Q: The target is desulfoferrodoxin: MTQLREVYYCEKCGNVVEVLNEGAPALVCCGVPMEKLEAKTEDASTEKHVPFVQEVEGGVLVKVGQNQAHPMLENHYIKFIEVVRKDKVYRLELKPNDMPEGFFPVKKEDIIEVREWCNLHGFWKS

The starting minibinder is: GRRLRDDEVVSVSGYARIGGERRAYHAYRERGRVILTIDRERRAYSRSEAAELYEREFEDAFDEFFELLVR

A model of the two together, with the target as the first chain:
Amino acid sequence: MTQLREVYYCEKCGNVVEVLNEGAPALVCCGVPMEKLEAKTEDASTEKHVPFVQEVEGGVLVKVGQNQAHPMLENHYIKFIEVVRKDKVYRLELKPNDMPEGFFPVKKEDIIEVREWCNLHGFWKS
Amino acid sequence: GRRLRDDEVVSVSGYARIGGERRAYHAYRERGRVILTIDRERRAYSRSEAAELYEREFEDAFDEFFELLVR
Repeated sequence: MTQLREVYYCEKCGNVVEVLNEGAPALVCCGVPMEKLEAKTEDASTEKHVPFVQEVEGGVLVKVGQNQAHPMLENHYIKFIEVVRKDKVYRLELKPNDMPEGFFPVKKEDIIEVREWCNLHGFWKS
Repeated sequence: GRRLRDDEVVSVSGYARIGGERRAYHAYRERGRVILTIDRERRAYSRSEAAELYEREFEDAFDEFFELLVR
């Protein structure tokens, strides 16, 4: 059973999908059930994966991470940042050489969750 | 405000009351057009058409993120 906004991963091919409309059965890719990713909230050595939310004029600036910017290399980068609010998700897709950050025109008090996906180190939230 | 570059990929997905019913939607911009999916029906709109549709059919409070898509 899927729930809205869940993120699933195929360990065989690397497909990442997000549930935009919940459904009953499990998601299958490459002949096996996809793994539901649980966003991590604690970085063991540095805080470069946990997203940080900074209030700014007109919204928020989300940085990955607070004190040290995450790498943005061809084979190691933050692929997207999401801001989850009631009934909506805003997503910014990033590319290698972008800054690991994004502006979102939303009040901090309206944010339920801020999360990001690193192509090597998985799913993280604040 | 801020304008999107043609190569920026930002999207919104969620639920809104559209035409009197709560419907799922997904919207993003591609090649200067707004790609909007409501339930399972995907359509491409000019930015002005998307803005008019939003004002006319979406009954939720104003969403500055959607405005970014049509700006």

A: All structures and binding outcomes discussed here are computed predictions, not measurements.

Q: The binder's Ser11 hydrogen-bonds to target Arg91, and its Phe65 rests against target Tyr90, Phe104 and Pro105. Could alanine in place of Ser11 and leucine in place of Phe65 cost it some grip?

A: Yes, the predicted grip loosens, so the starting design remains the reference, the best so far. No reliable pose emerges, but losing a hydroxyl and an aromatic ring may weaken both contacts.

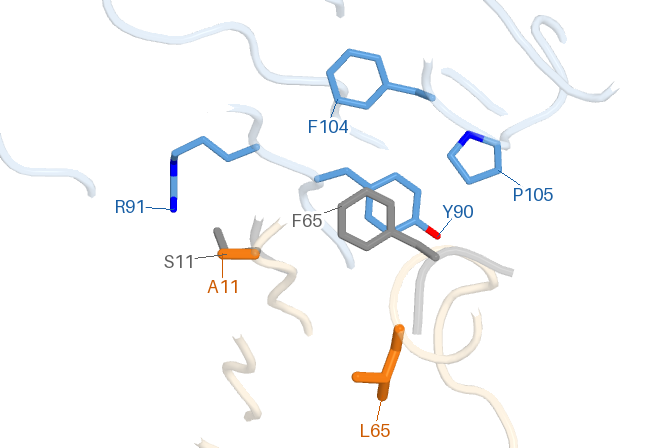
Ala11 and Leu65 overlaid on the reference pose by target Tyr90, Arg91 and Phe104, with old side chains gray, new ones orange and target residues blue. Only one of the repeated predictions is pictured each time, with dashes for its possible hydrogen bonds; a bond that most other predictions lack is treated as absent in the text.

Q: Next come serine in place of Val10, phenylalanine in place of Tyr15 and histidine in place of Phe65. On the target, Val10 touches Leu92, Tyr15 meets Leu4, Asn21 and Asp87, and Phe65 covers the Tyr90 patch. How would you classify the effect on binding?

A: As a predicted decrease, with no dependable pose. Two hydrophobic contacts turn more polar and a hydroxyl disappears; any of these could contribute.

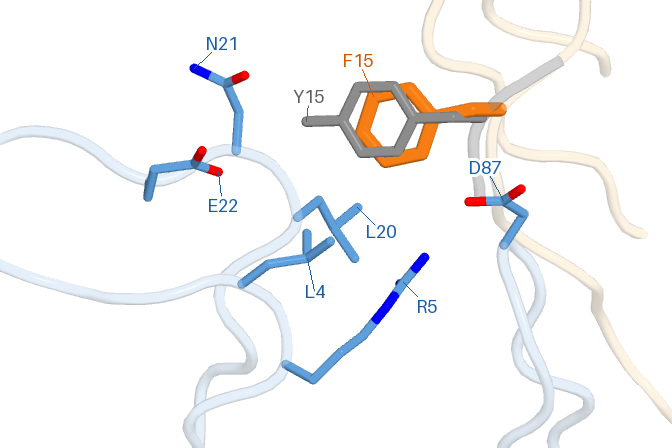
Phenylalanine in place of Tyr15, near target Leu4, Asn21 and Asp87.

Q: Val12 lies against target Tyr90, while Ser13 hydrogen-bonds to target Arg5 and Val89. Is a candidate with histidine in place of Val12 and leucine in place of Ser13 stronger or weaker?

A: Weaker, by prediction. Its placement is uncertain, though larger side chains may crowd the binder's first strand where it pairs with the target.

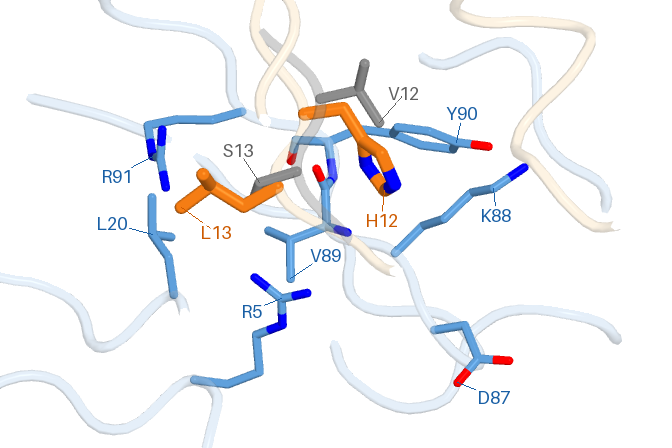
His12 and Leu13 overlaid on the reference pose by target Arg5, Val89 and Tyr90.

Q: Val9 pairs backbones with target Glu93, and Asp63 bonds to target Lys88 and Tyr90. Do proline in place of Val9 and arginine in place of Asp63 weaken the binder?

A: Yes, it is modelled as weaker, without a clear pose. Proline lacks the amide hydrogen used in strand pairing, and arginine could repel target Lys88.

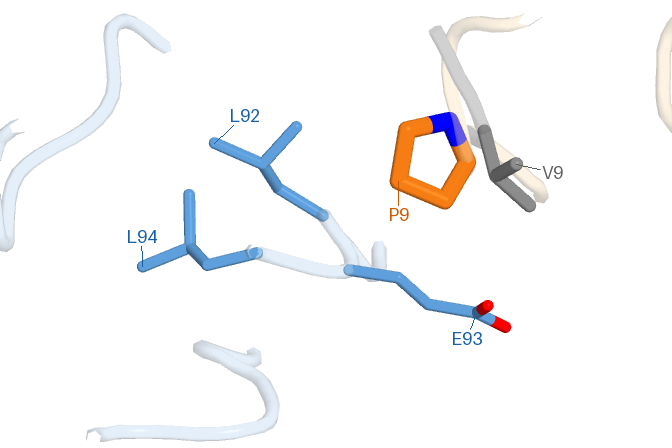
Pro9 overlaid on the reference pose by target Leu92, Glu93 and Leu94.

Q: Could leucine in place of Val9, glutamine in place of Ala24 and lysine in place of Glu64 loosen the grip? Val9 touches target Glu93, Glu64 touches target Pro105, and Ala24 has no lasting contact.

A: Yes, the computed grip loosens. With no trustworthy pose, the cause stays unclear.

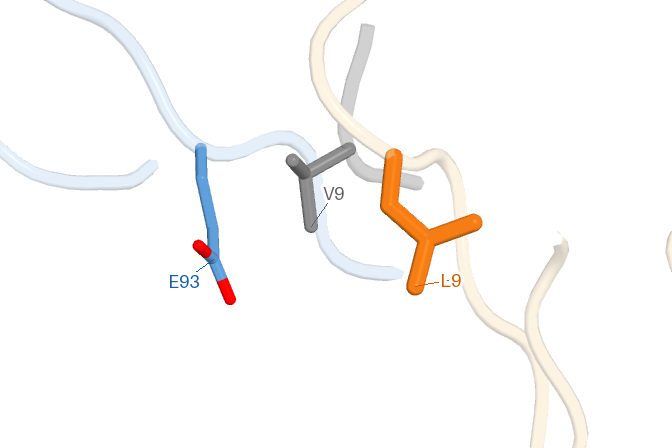
Leu9 overlaid on the reference pose by target Glu93.

Q: The binder's Arg5 sits near the similarly charged target Lys95, and Glu64 leans on target Pro105. Is binding increased, decreased or unchanged with leucine in place of Arg5 and aspartate in place of Glu64?

A: Decreased in the prediction, which settles on no pose. Shortening residue 64 may cost more than easing the repulsion gains.

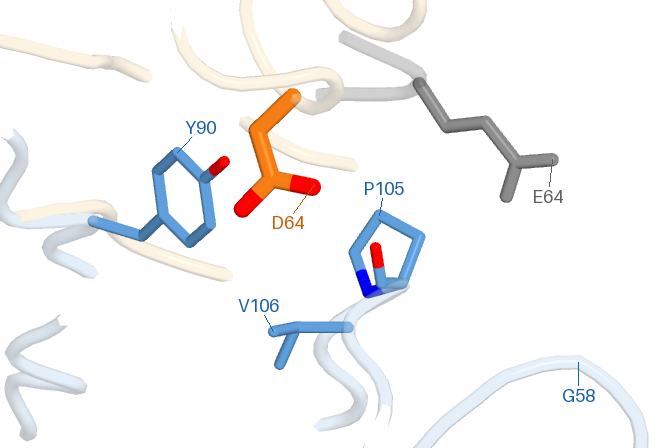
Asp64 overlaid on the reference pose by target Tyr90 and Pro105.

Q: Ser11 and Ser13 pair with target Arg91 and Val89. Is the binder stronger or weaker with glutamate in place of Ser11 and threonine in place of Ser13?

A: It is expected to be weaker, and its position is unresolved. Glutamate might seem suited to target Arg91, but this stretch may prefer small side chains.

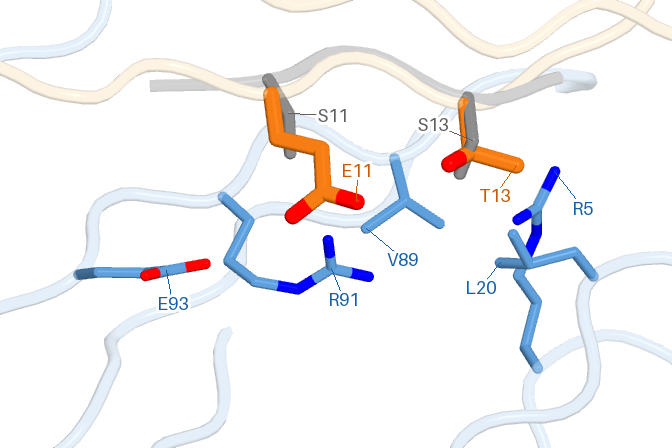
Glu11 and Thr13 overlaid on the reference pose by target Val89 and Arg91.

Q: Neither Tyr28, on the binder's second strand, nor Glu67, on its second helix, keeps contact with the target. Do arginine in place of Tyr28 and tyrosine in place of Glu67 weaken binding?

A: No, predicted binding is far stronger, and this candidate becomes the reference. Arg28 forms a salt bridge with target Glu93, while Tyr67 finds no regular partner. Target Lys88 gains packing from binder Tyr25 but loses its bridge to Asp63. The new charge pair is a plausible cause, though neither mutation appears alone.

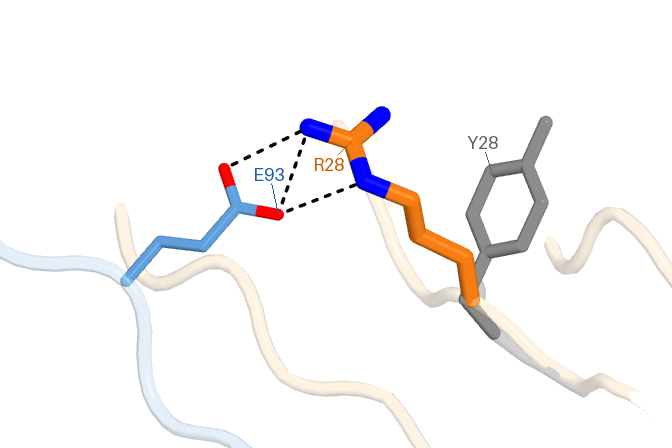
Arginine in place of Tyr28, near target Glu93.

Q: Could threonine in place of Ser13, which pairs with target Val89, and serine in place of Glu64, which touches target Pro105, cost some grip?

A: Yes, the modelled grip loosens greatly, leaving no credible pose. Branching at 13 or lost packing at 64 could be responsible.

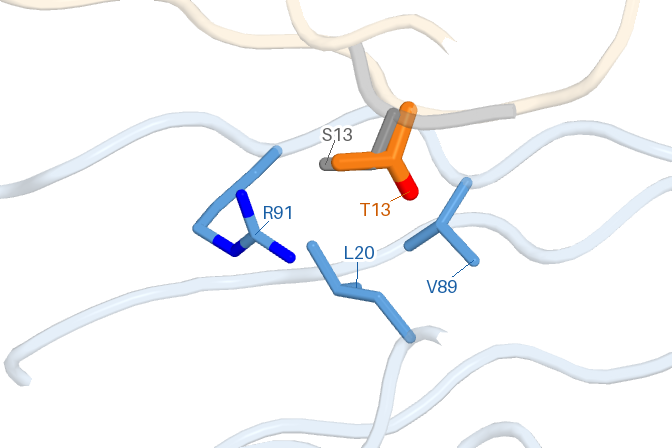
Thr13 overlaid on the reference pose by target Leu20, Val89 and Arg91.

Q: How would you classify asparagine in place of Ser13, opposite target Val89, with glutamate in place of Arg22, which bridges to target Asp87?

A: Predicted binding decreases. The binder docks differently, with Asn13 by target Leu92, Leu94, Met99, Glu101 and Phe103, and Glu22 bonding to target Lys88 and Tyr90. Reversing the charge facing Asp87 may disfavor the original arrangement.

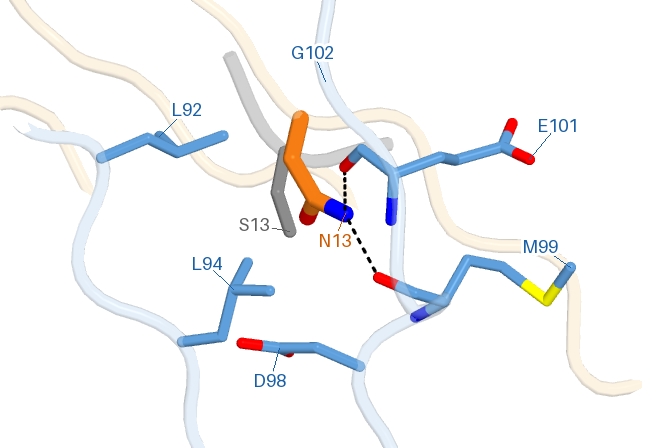
Asn13 near target Leu92, Met99 and Glu101, with the old binder overlaid on the new pose.

Q: Now take arginine in place of Tyr15, threonine in place of His26 and tyrosine in place of Arg28. On the target, the old residues respectively pair with Asp87, graze Arg91 and bridge to Glu93. Stronger or weaker?

A: Weaker, as computed. Arg15 adds bonds to target Asn21 and Glu22, and Thr26 brushes target Leu20. However, the Glu93 bridge and binder Tyr25's packing vanish, which may outweigh those gains.

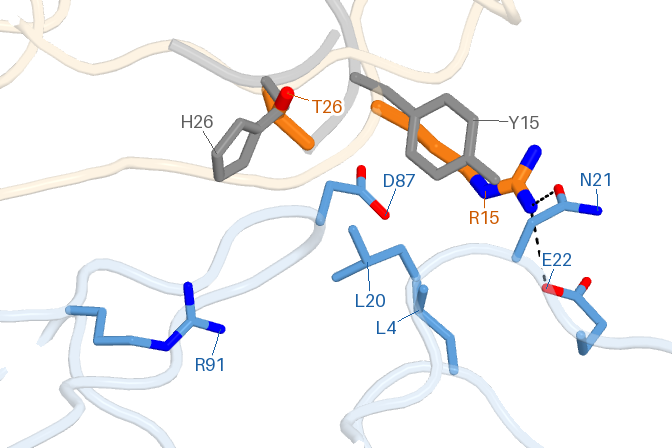
Arg15 and Thr26 with target Leu20, Asn21, Glu22 and Arg91.

Q: Do tyrosine in place of the binder's Arg5, near target Lys95, and phenylalanine in place of Ser11, bonded to target Arg91, make a weaker binder?

A: Yes, a far weaker one by prediction, with no reliable placement. A bulky ring at 11 could obstruct strand pairing, although Tyr5 may share the blame.

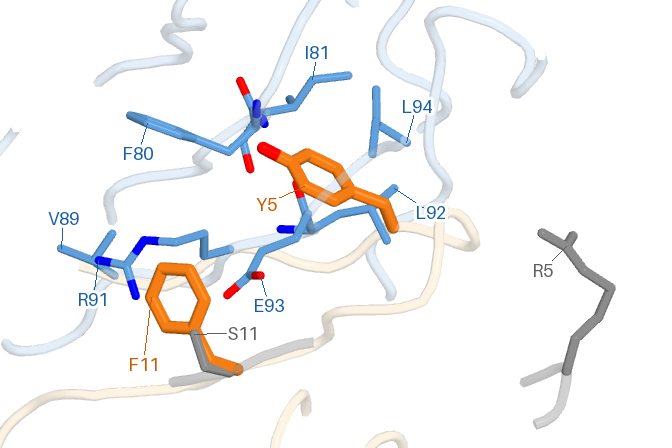
Tyr5 and Phe11 overlaid on the reference pose by target Phe80, Arg91 and Glu93.

Q: Could aspartate in place of Ser11, again at target Arg91, and phenylalanine in place of Leu68, which contacts target Pro105, loosen the hold?

A: Yes, the predicted hold loosens sharply, and the pose is uncertain. Every candidate replacing Ser11 fares worse, suggesting serine suits the site, though each carries another mutation.

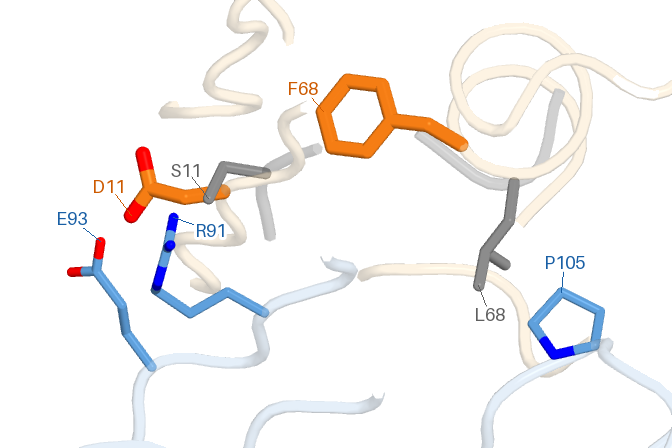
Asp11 and Phe68 overlaid on the reference pose by target Arg91 and Pro105.

Q: Val10 rests on target Leu92, and Arg22 bridges to target Asp87. Does binding rise, fall or stay level with threonine in place of Val10 and lysine in place of Arg22?

A: Computed binding falls steeply. Lys22 keeps the bridge, but the binder shifts, with Thr10 bonding to target Arg91 and Glu93. Binder Asp7 and Val9 lose their bonds to target Lys95 and Glu93. The added hydroxyl may encourage a poorer strand alignment.

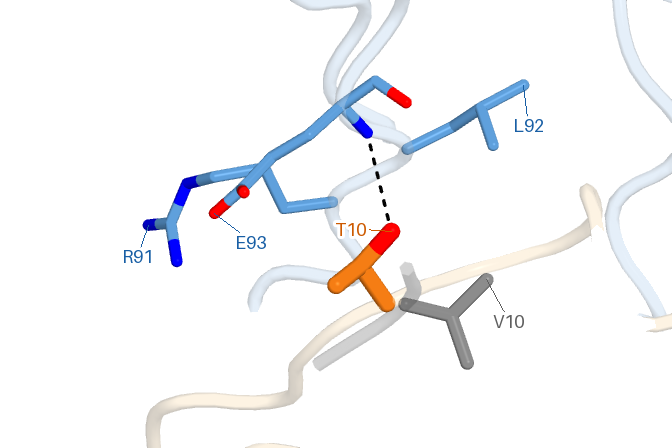
Threonine in place of Val10, near target Arg91, Leu92 and Glu93.

Q: Is the candidate stronger or weaker with threonine in place of Ser13, paired with target Val89, and tyrosine in place of Arg28, bridged to target Glu93?

A: Much weaker in the model. Thr13 keeps the pairing and touches target Leu20, but Tyr28 holds nothing. The missing salt bridge is a likely cause, though Thr13 also appears only in losing candidates.

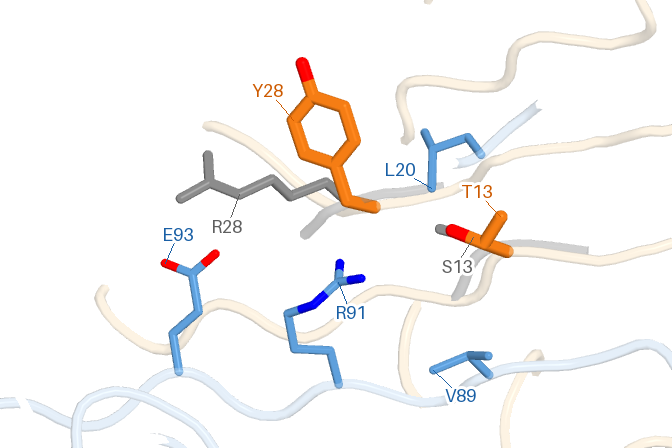
Thr13 and Tyr28 with target Leu20, Val89 and Glu93.

Q: Tyr15 pairs backbones with target Asp87, and Leu68 touches target Pro105. Do arginine in place of Tyr15 and tryptophan in place of Leu68 weaken the binder?

A: No, it is predicted to be stronger and becomes the reference. Arg15 keeps the pairing and reaches target Leu4, Asn21 and Glu22, the last through a salt bridge. Trp68 spans target Phe103 and Pro105. Binder Asp63 regains its bridge to target Lys88, while Val12, Tyr25 and Glu64 lose some packing. Both charge pairing and broader hydrophobic cover may help, this time with Arg28 retained.

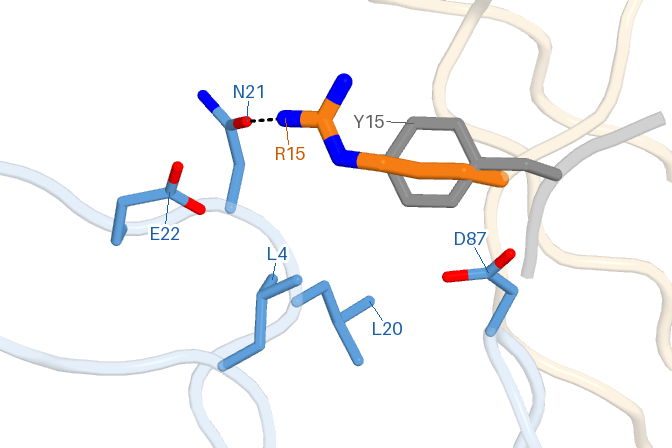
Arginine in place of Tyr15, near target Leu4, Asn21 and Glu22.

Q: Could aspartate in place of Arg28, tryptophan in place of Glu64 and serine in place of Phe65 cost grip? On the target, the old residues respectively bridge to Glu93, skim Pro105 and cover the Tyr90 patch.

A: Yes, the expected grip is far looser, with no convincing pose. Aspartate probably repels Glu93, and serine would leave the hydrophobic patch uncovered.

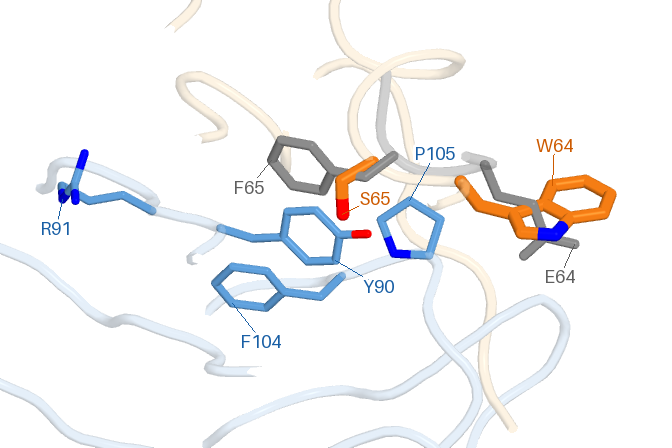
Trp64 and Ser65 overlaid on the reference pose by target Tyr90, Phe104 and Pro105.

Q: How would you classify threonine in place of Val9, arginine in place of Tyr45 and aspartate in place of Phe62? Val9 pairs with target Glu93; the other two sit in loops without stable target contacts.

A: Predicted binding increases, making this the reference. Thr9 keeps valine's contacts, Arg45 and Asp62 gain no lasting ones, and Asp63 loses its packing against target Lys88. The contacts do not explain the improvement.

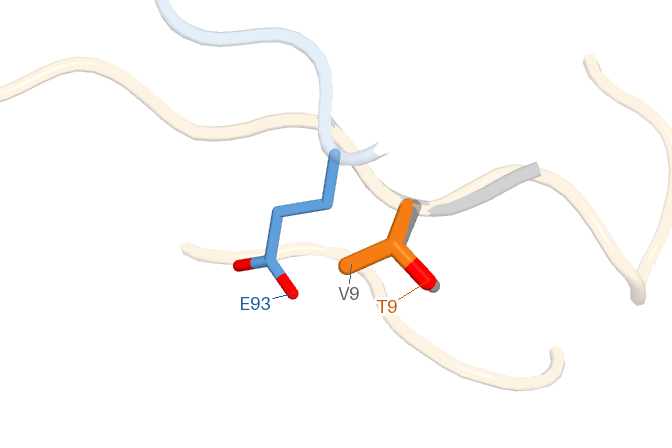
Threonine in place of Val9, near target Glu93.

Q: Which design is best overall?

A: This last reference, predicted to bind far better than the start, carries Thr9, Arg15, Arg28, Arg45, Asp62, Tyr67 and Trp68: GRRLRDDETVSVSGRARIGGERRAYHARRERGRVILTIDRERRARSRSEAAELYEREFEDADDEFFYWLVR

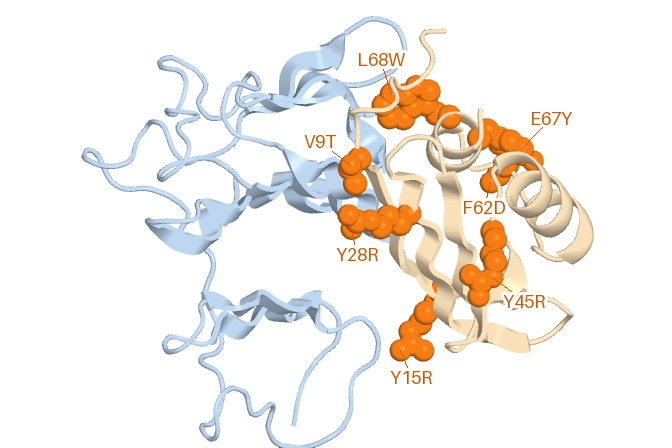
The final complex, with the target pale blue, the binder pale orange and side chains differing from the start as orange spheres.

Q: What does this target want from a binder?

A: The predictions favor a strand whose positions 9, 11, 13 and 15 pair backbones with target Glu93, Arg91, Val89 and Asp87. Small serines suit 11 and 13, while valines at 10 and 12 cover target Leu92 and Tyr90.

Around that strand they favor complementary charges: arginines at 15, 22 and 28 facing target Glu22, Asp87 and Glu93, and aspartate at 63 facing target Lys88. Aromatic side chains at 65 and 68 cover target Tyr90, Phe103, Phe104 and Pro105.

They disfavor proline in the pairing strand, polarity at 10, extra bulk at 11 to 13, reversed charges at the salt bridges, and giving up Arg28 or Phe65. Because the mutations always come in groups, each of these preferences remains an inference.